Student: How can a binder cover an exposed hydrophobic patch while also accommodating the acidic side chains around it? That is the problem at this site on a two-component response regulator from Erythrobacteraceae.

The target sequence is: MKRIMVVDDEALVLFDLVMTVEDLGYEVFCDSISVPDALECLGDDCPDAALLDIDVGGTLVWPLARVLKERGCPIAFVSANGAHQELKGEFADAGFIDKPASSDQIGMTLERLLGTAQVEPQAIAARA

The starting minibinder, of 63 residues, is: SDRREARRERMPDAIADQYGITDPALRERYKAEVAPDVDENGRRLTLRQLFNRMLQVLAENLQ

Computed backbone of the complex, before any changes:
């Protein structure tokens, strides 16, 4: 039961993402239209992964993304603009999905972020 | 679950806000057209079916 955070200021996009994430078998922990609302919903918690728009109602998502990264929460950005400098440095390890995001792109990205190694953990143990 | 019910309850107003629907008569008509959340057989619409109905009602009524 993986818990996903979703943030986008466009209600149509937000609810479509929420329903897509739930259709894939995950729980949506928080869904928010603004960075302040997202921070309030997050509180001291740590979701298993986050799907974040970058420009959230005229506010860049970086303060929220930094909190999540500090807590060890893997992130993918879902955005129409992949040119942000932070994607090459501070968030170079984050996933990125161009809008409009397809169900397949979201599913593949979440599997990668969560490391859904319910497939075979034996290879990981062999390396330990 | 309670989270899914809460989203279902928030969704009509959140979408109307995004479309900038400020005319009270238009907003009430939109909400009335999406309020019956059952299909032709009386079965409750899924959240996705309700979402798609809202989009259709808005597309028909905004222009």
């Amino acid at each position: 039961m993986k818990r996903i955070m979703v943030v986008d200021d466009e209600a149509l996009v937000l609810f479509d993402l929420v329903m897509t994430v739930e259709d894939l078998g995950y729980e949506v922990f928080c869904d928010s239209i603004s960075v302040p609302d997202a921070l309030e919903c997050l509180g001291d918690d740590c979701p298993d992964a986050a799907l974040l728009d970058i420009d959230v109602g005229g506010t860049l998502v970086w303060p929220l993304a930094r909190v999540l990264k500090e807590r060890g929460c893997p992130i993918a950005f879902v955005s129409a603009n992949g040119a942000h400098q932070e994607l090459k440095g501070e968030f170079a390890d984050a996933g990125f999905i161009d809008k409009p995001a397809s169900s397949d792109q979201i599913g593949m990205t979440l599997e990668r972020l969560l490391g859904t190694a319910q497939v075979e953990p034996q290879a990981i143990a062999a390396r330990a | 679950s309670d989270r899914r019910e809460a989203r279902r309850e928030r969704m009509p107003d959140a979408i109307a806000d995004q479309y900038g629907i400020t005319d009270p008569a238009l907003r009430e008509r939109y909400k009335a057209e999406v309020a019956p959340d059952v299909d032709e057989n009386g079965r409750r619409l899924t959240l996705r079916q309700l979402f798609n109905r809202m989009l259709q009602v808005l597309a028909e009524n905004l222009q």

Tutor: All structures and binding changes here are computed, with no confirmation by measurement. The binder's first and third helices cover target Leu12, Phe15 and Met19, while its arginines reach target Glu22, Asp23 and Asp31. This design is the current lead until something improves on it.

Student: Would R3Q+Q18H be expected to bind less well than the current lead?

Tutor: No, comparable binding is predicted. Binder Gln3 only grazes target Phe29, losing arginine's backbone hydrogen bond. Binder His18 still touches target Leu12 but gives up glutamine's bonds to the Ala11 and Leu12 backbone. The contacts do not explain why these losses are tolerated.

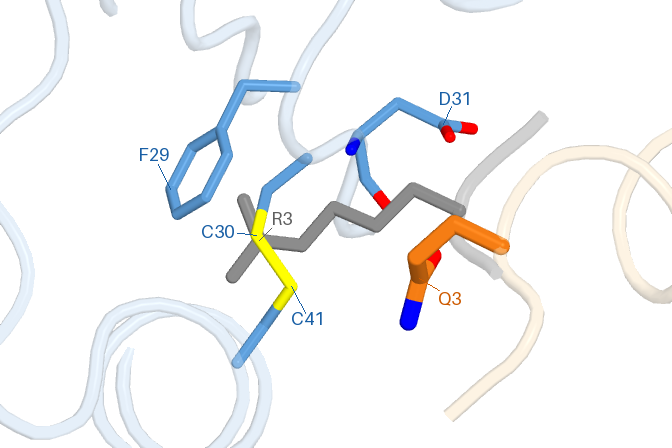
R3Q near target Phe29, Cys30, Asp31 and Cys41, with the old binder overlaid on the new pose, the old side chain gray, the new orange and target residues blue. Dashes in these pictures mark polar contacts in a single prediction; the text counts only contacts that most of the models share.

Student: In what direction, if any, would R48N move binding?

Tutor: Downward, by prediction. Binder Arg48 lies against target Met19 and forms a salt bridge with Asp23, whereas the variant has no reliable placement. Asparagine is probably too short, and it lacks the charge.

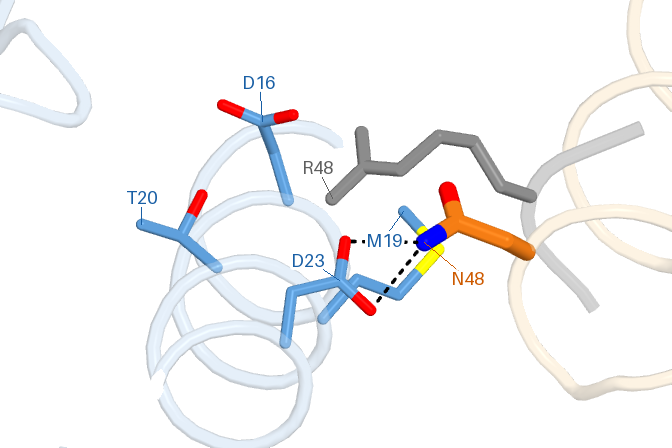
R48N beside target Asp16, Met19, Thr20 and Asp23.

Student: What is the expected outcome of R7K+Q18Y?

Tutor: Binding is likely impaired. Binder Arg7 normally pairs with target Glu22 and Asp31 and hydrogen-bonds to the Val28 backbone, while binder Gln18 holds the target backbone at Ala11 and Leu12. The variant's binding geometry is uncertain, and either replacement could be responsible.

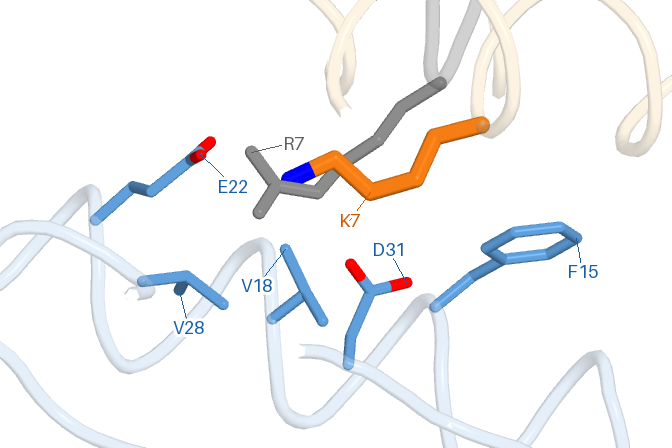
R7K among target Phe15, Val18, Glu22, Val28 and Asp31.

Student: Would L47F be a gain or a loss?

Tutor: A predicted gain. Binder Leu47 rests on target Met19 alone, whereas Phe47 also reaches target Phe15, as binder Ile15 now does too. The broader ring plausibly covers the hydrophobic patch more fully. This becomes the current lead.

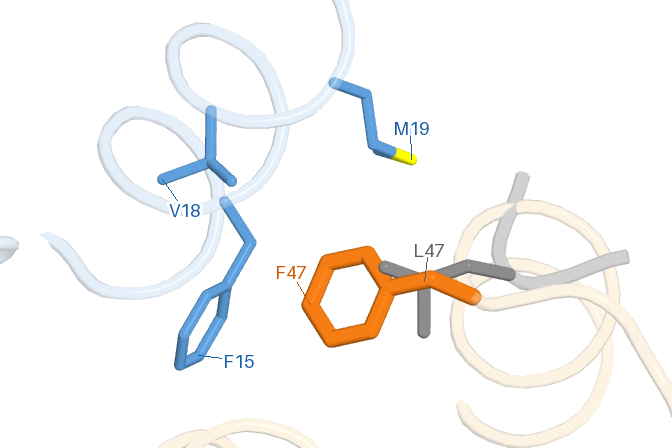
L47F beside target Phe15, Val18 and Met19.

Student: R3K+I15P+Y19W+F51D would impair recognition. True?

Tutor: True, and severely in the prediction. Binder Ile15, Tyr19 and Phe51 normally gather around target Leu12, with Phe51 also meeting target Phe15 and Met19. No dependable complex emerges for the variant. Proline may disrupt the helix and aspartate may bury a charge, but the effects cannot be separated.

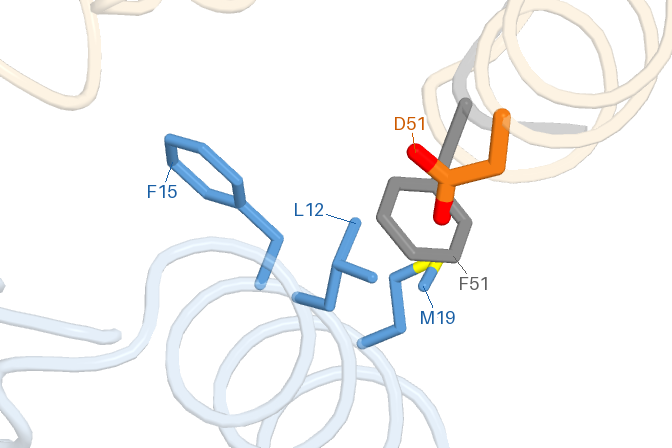
F51D overlaid on the earlier design's pose, with target Leu12, Phe15 and Met19.

Student: How does R3V+A14Y compare with the current lead?

Tutor: It is predicted to outperform it. Binder Tyr14 keeps alanine's contact with target Phe15 and extends to Ile33. Binder Val3 stays against target Phe29 without arginine's backbone hydrogen bond. The added aromatic surface may be what helps, though this trial does not isolate it. Both replacements are carried forward.

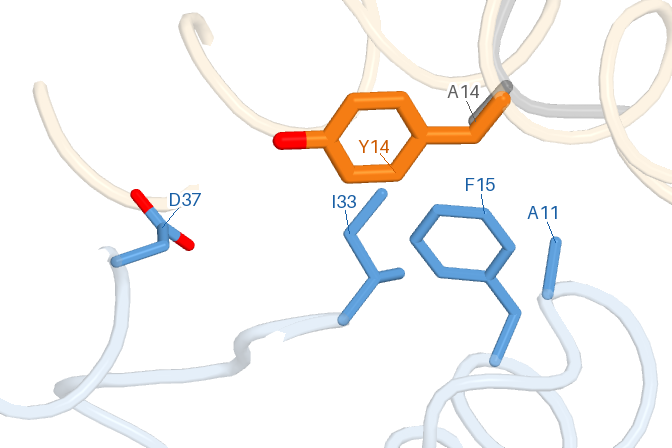
A14Y with target Ala11, Phe15, Ile33 and Asp37.

Student: Would weaker binding be expected from F51L?

Tutor: Yes, weaker binding is predicted. Binder Phe51 sits against target Leu12, Phe15 and Met19, and leucine only brushes them. Hydrophobicity apparently is not enough without the ring's reach.

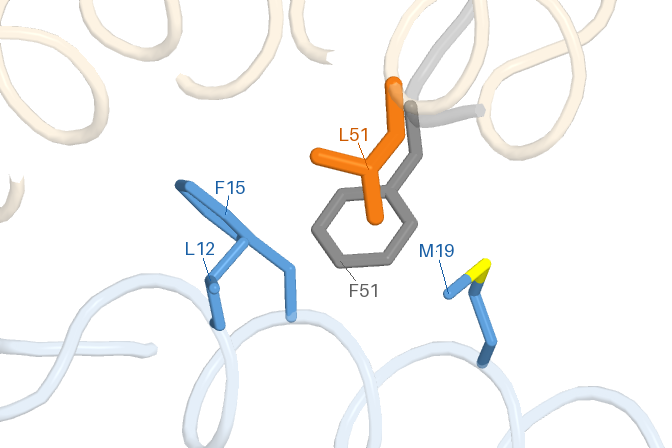
F51L facing target Leu12, Phe15 and Met19.

Student: Which way, if any, would Q18P+R48K move binding?

Tutor: Sharply downward, as modelled. Binder Lys48 preserves the contacts with target Met19 and Asp23, but binder Pro18 loses glutamine's hold on target Glu10, Ala11 and Leu12. Proline cannot donate hydrogen bonds and distorts helices, making it the likelier cause.

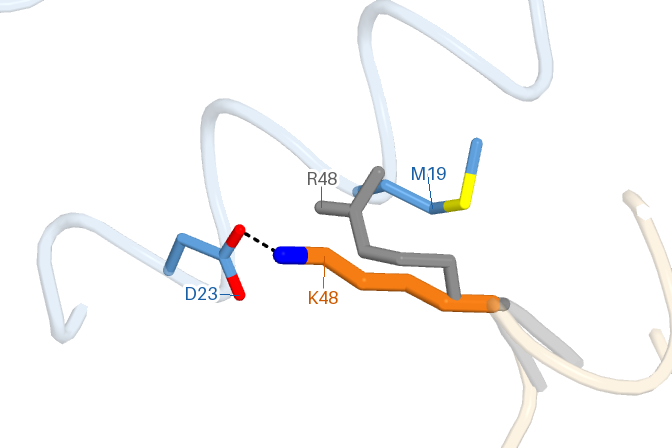
R48K beside target Met19 and Asp23.

Student: Report the expected outcome of R4L+F47L.

Tutor: Binding is likely much impaired. Binder Leu4 cannot keep arginine's salt bridge to target Glu22, and binder Leu47 retains target Met19 but loses Phe15. Reversing the earlier gain probably accounts for part of the drop, and the missing charge may add to it.

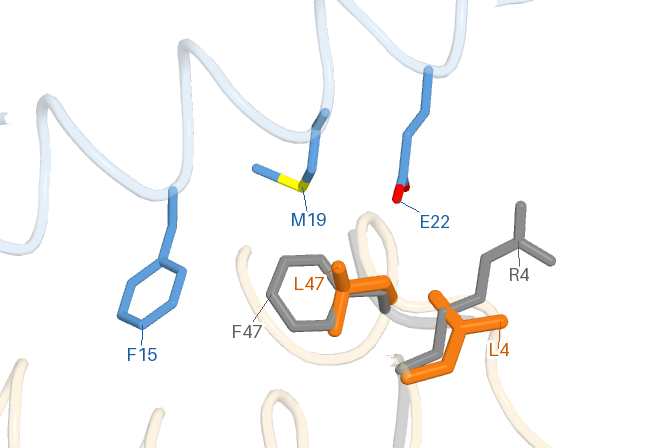
F47L and R4L with target Phe15, Met19 and Glu22.

Student: Would V3A+F47D be a gain or a loss?

Tutor: Neither one, by prediction. Binder Ala3 still meets target Phe29. Binder Asp47 keeps target Met19, loses Phe15 and sits near the like-charged Glu22. A new salt bridge from binder Arg48 to target Asp16 may compensate, so the ring at 47 seems helpful without being indispensable. The current lead stays.

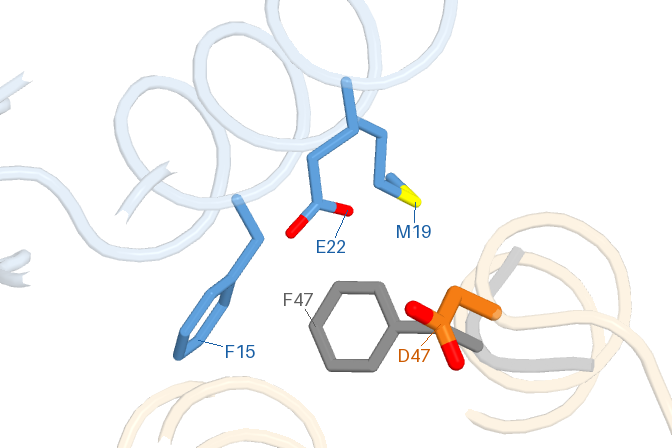
F47D near target Phe15, Met19 and Glu22.

Student: R10K would impair recognition. True?

Tutor: Not true; predicted recognition stays steady. Binder Lys10, like arginine, forms a salt bridge with target Asp31 and hydrogen-bonds to its backbone. Either cation seems to serve, and the current lead keeps arginine.

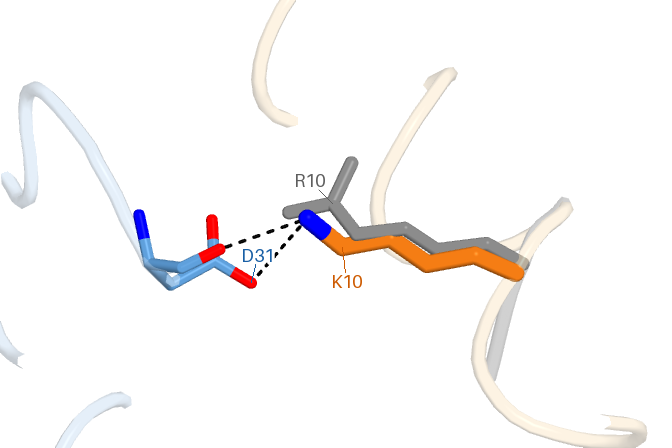
R10K beside target Asp31.

Student: Evaluate R7E+F51I against the current lead.

Tutor: It is expected to underperform by a wide margin. The variant cannot be placed with confidence. Binder Glu7 would presumably repel target Glu22 and Asp31, arginine's former partners, while binder Ile51 would cover less of the hydrophobic patch than phenylalanine.

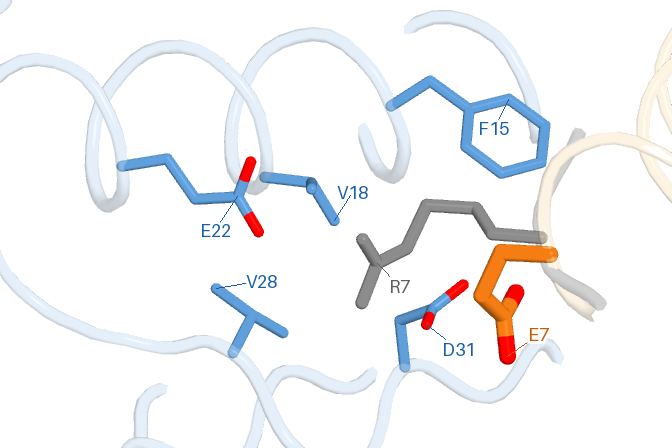
R7E overlaid on the earlier design's pose, with target Phe15, Val18, Glu22, Val28 and Asp31.

Student: Would L26E be expected to bind less well?

Tutor: No, comparable binding is predicted. Binder position 26 is on the second helix, where neither side chain makes lasting contact with the target. The current lead is unchanged.

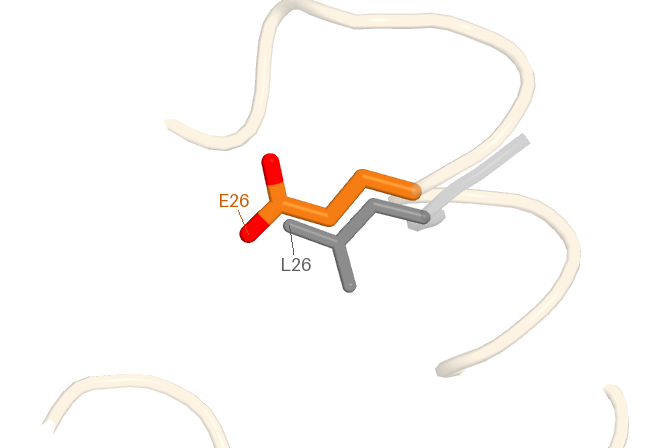
L26E, with no target residue close enough to draw.

Student: In what direction, if any, would R10E+Q18M+F47W+R48K move binding?

Tutor: Far downward, in the prediction. With no trustworthy geometry for the variant, blame is hard to assign. Binder Glu10 reverses the charge facing target Asp31, binder Met18 lacks the amide that bonds to the target backbone, and binder Trp47 may be too bulky.

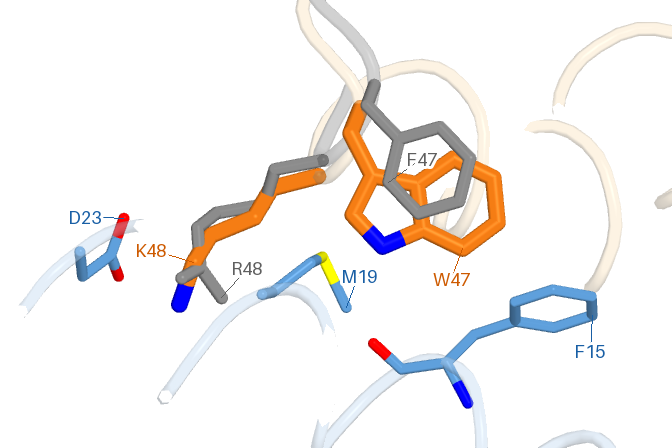
F47W and R48K overlaid on the earlier design's pose, with target Phe15, Met19 and Asp23.

Student: What outcome is expected for R4E+F47A?

Tutor: Binding is likely impaired. Binder Glu4 puts a like charge beside target Glu22 where there was a salt bridge. Binder Ala47 loses target Phe15 and scarcely reaches Met19. Both repulsion and lost packing could contribute.

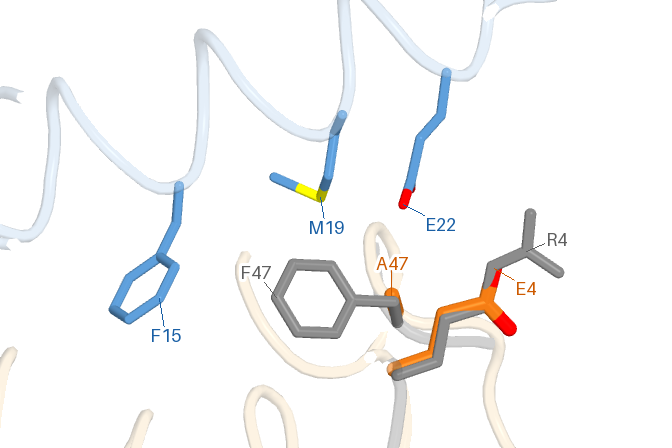
F47A and R4E with target Phe15, Met19 and Glu22.

Student: Would R10K+A16F+Y19L+L26E be a gain or a loss?

Tutor: A computed gain, and all four replacements enter the current lead. Binder Lys10 keeps its hold on target Asp31, but binder Phe16, Leu19 and Glu26 make no consistent target contact, and the touch of Tyr19 on target Leu12 is gone. The contacts do not explain the gain. R10K and L26E are each neutral alone, which points to A16F, Y19L or the combination.

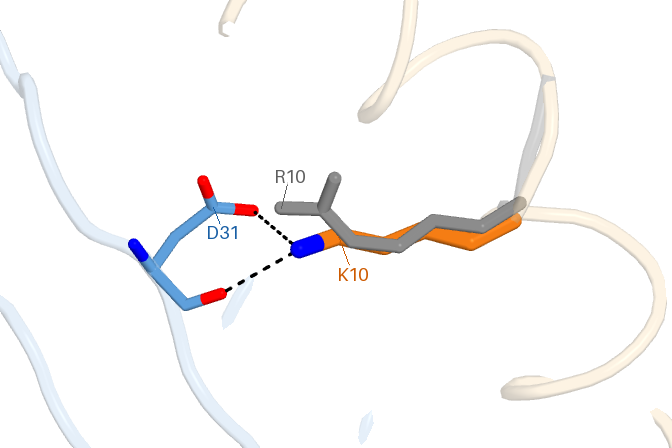
R10K facing target Asp31.

Student: V3R+Y14A+Q18S+F47P would impair recognition. True?

Tutor: True, a large impairment is predicted. Binder Ala14 loses target Ile33, binder Ser18 loses the backbone hydrogen bonds, and binder Pro47 loses target Phe15. Binder Arg3 finds target Asp31, Asp37 and Cys41, but binder Lys10 lets go of Asp31. The new contacts apparently cannot offset such widespread losses.

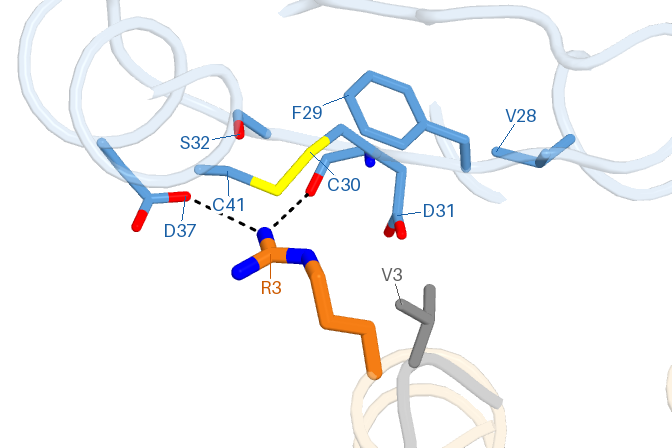
V3R near target Phe29, Asp31, Asp37 and Cys41.

Student: How does R7Q+K10H compare with the current lead?

Tutor: It is predicted to fall far short. Binder Arg7 and Lys10 both pair with target Asp31, and the variant has no convincing bound arrangement. Neutral glutamine and mostly neutral histidine probably leave that acidic region without a partner.

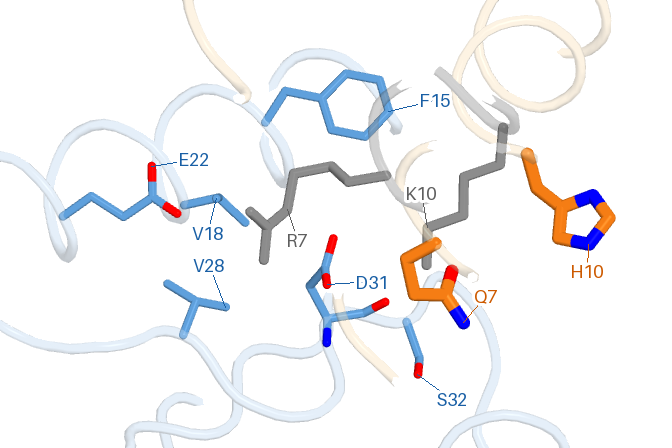
R7Q and K10H with target Phe15, Val18, Glu22, Val28, Asp31 and Ser32.

Student: Would weaker binding be expected from R7F?

Tutor: Yes, much weaker binding is predicted. Binder Arg7 lies across target Phe15 and Val18, bridges Glu22 and Asp31, and bonds to the Val28 backbone. The variant cannot be reliably positioned. Phenylalanine offers only nonpolar surface, so this single replacement suggests that arginine's charge and hydrogen bonding are central.

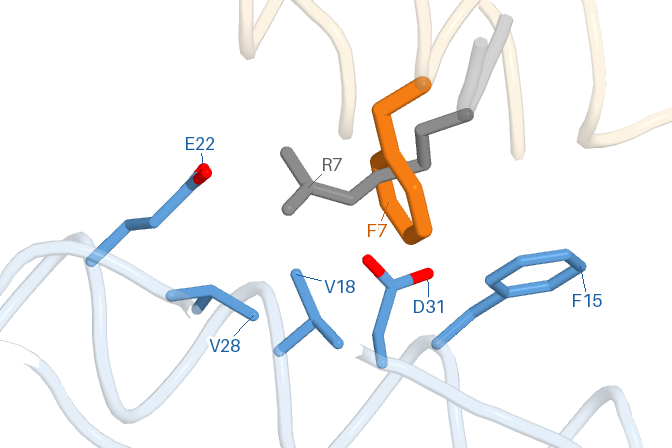
R7F among target Phe15, Val18, Glu22, Val28 and Asp31.

Student: Which design is best overall?

Tutor: The one carrying R3V+R10K+A14Y+A16F+Y19L+L26E+L47F. It is predicted to bind far better than the start, with a confidently modelled interface.

Its sequence is: SDVREARREKMPDYIFDQLGITDPAERERYKAEVAPDVDENGRRLTFRQLFNRMLQVLAENLQ

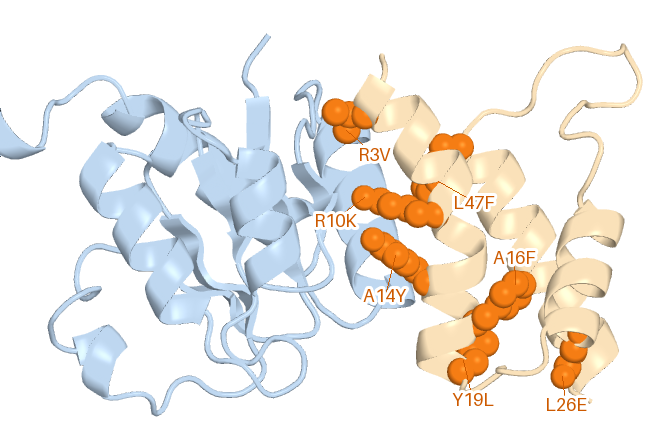
The whole final complex, with the target pale blue, the binder pale orange and side chains that differ from the start as orange spheres.

Student: What does this target want from a binder?

Tutor: The predictions favor aromatic cover for the hydrophobic patch, edged with positive charge. Binder Phe51 spans target Leu12, Phe15 and Met19, and binder Phe47 adds to that cover, though its position is more forgiving. Binder Tyr14, introduced together with Val3, extends it to target Ile33.

For the acidic rim, they favor binder Arg7 between target Glu22 and Asp31, binder Arg48 by target Asp23, and either arginine or lysine at binder position 10. Binder Arg4 and the backbone-binding Gln18 also look worth keeping, although that evidence comes from combined replacements, and one variant tolerates histidine at 18.

They argue against replacing binder Arg7, shrinking Phe51 or putting a short neutral residue at 48. Less directly, they disfavor acids at binder positions 4 and 10 and prolines in the contacting helices.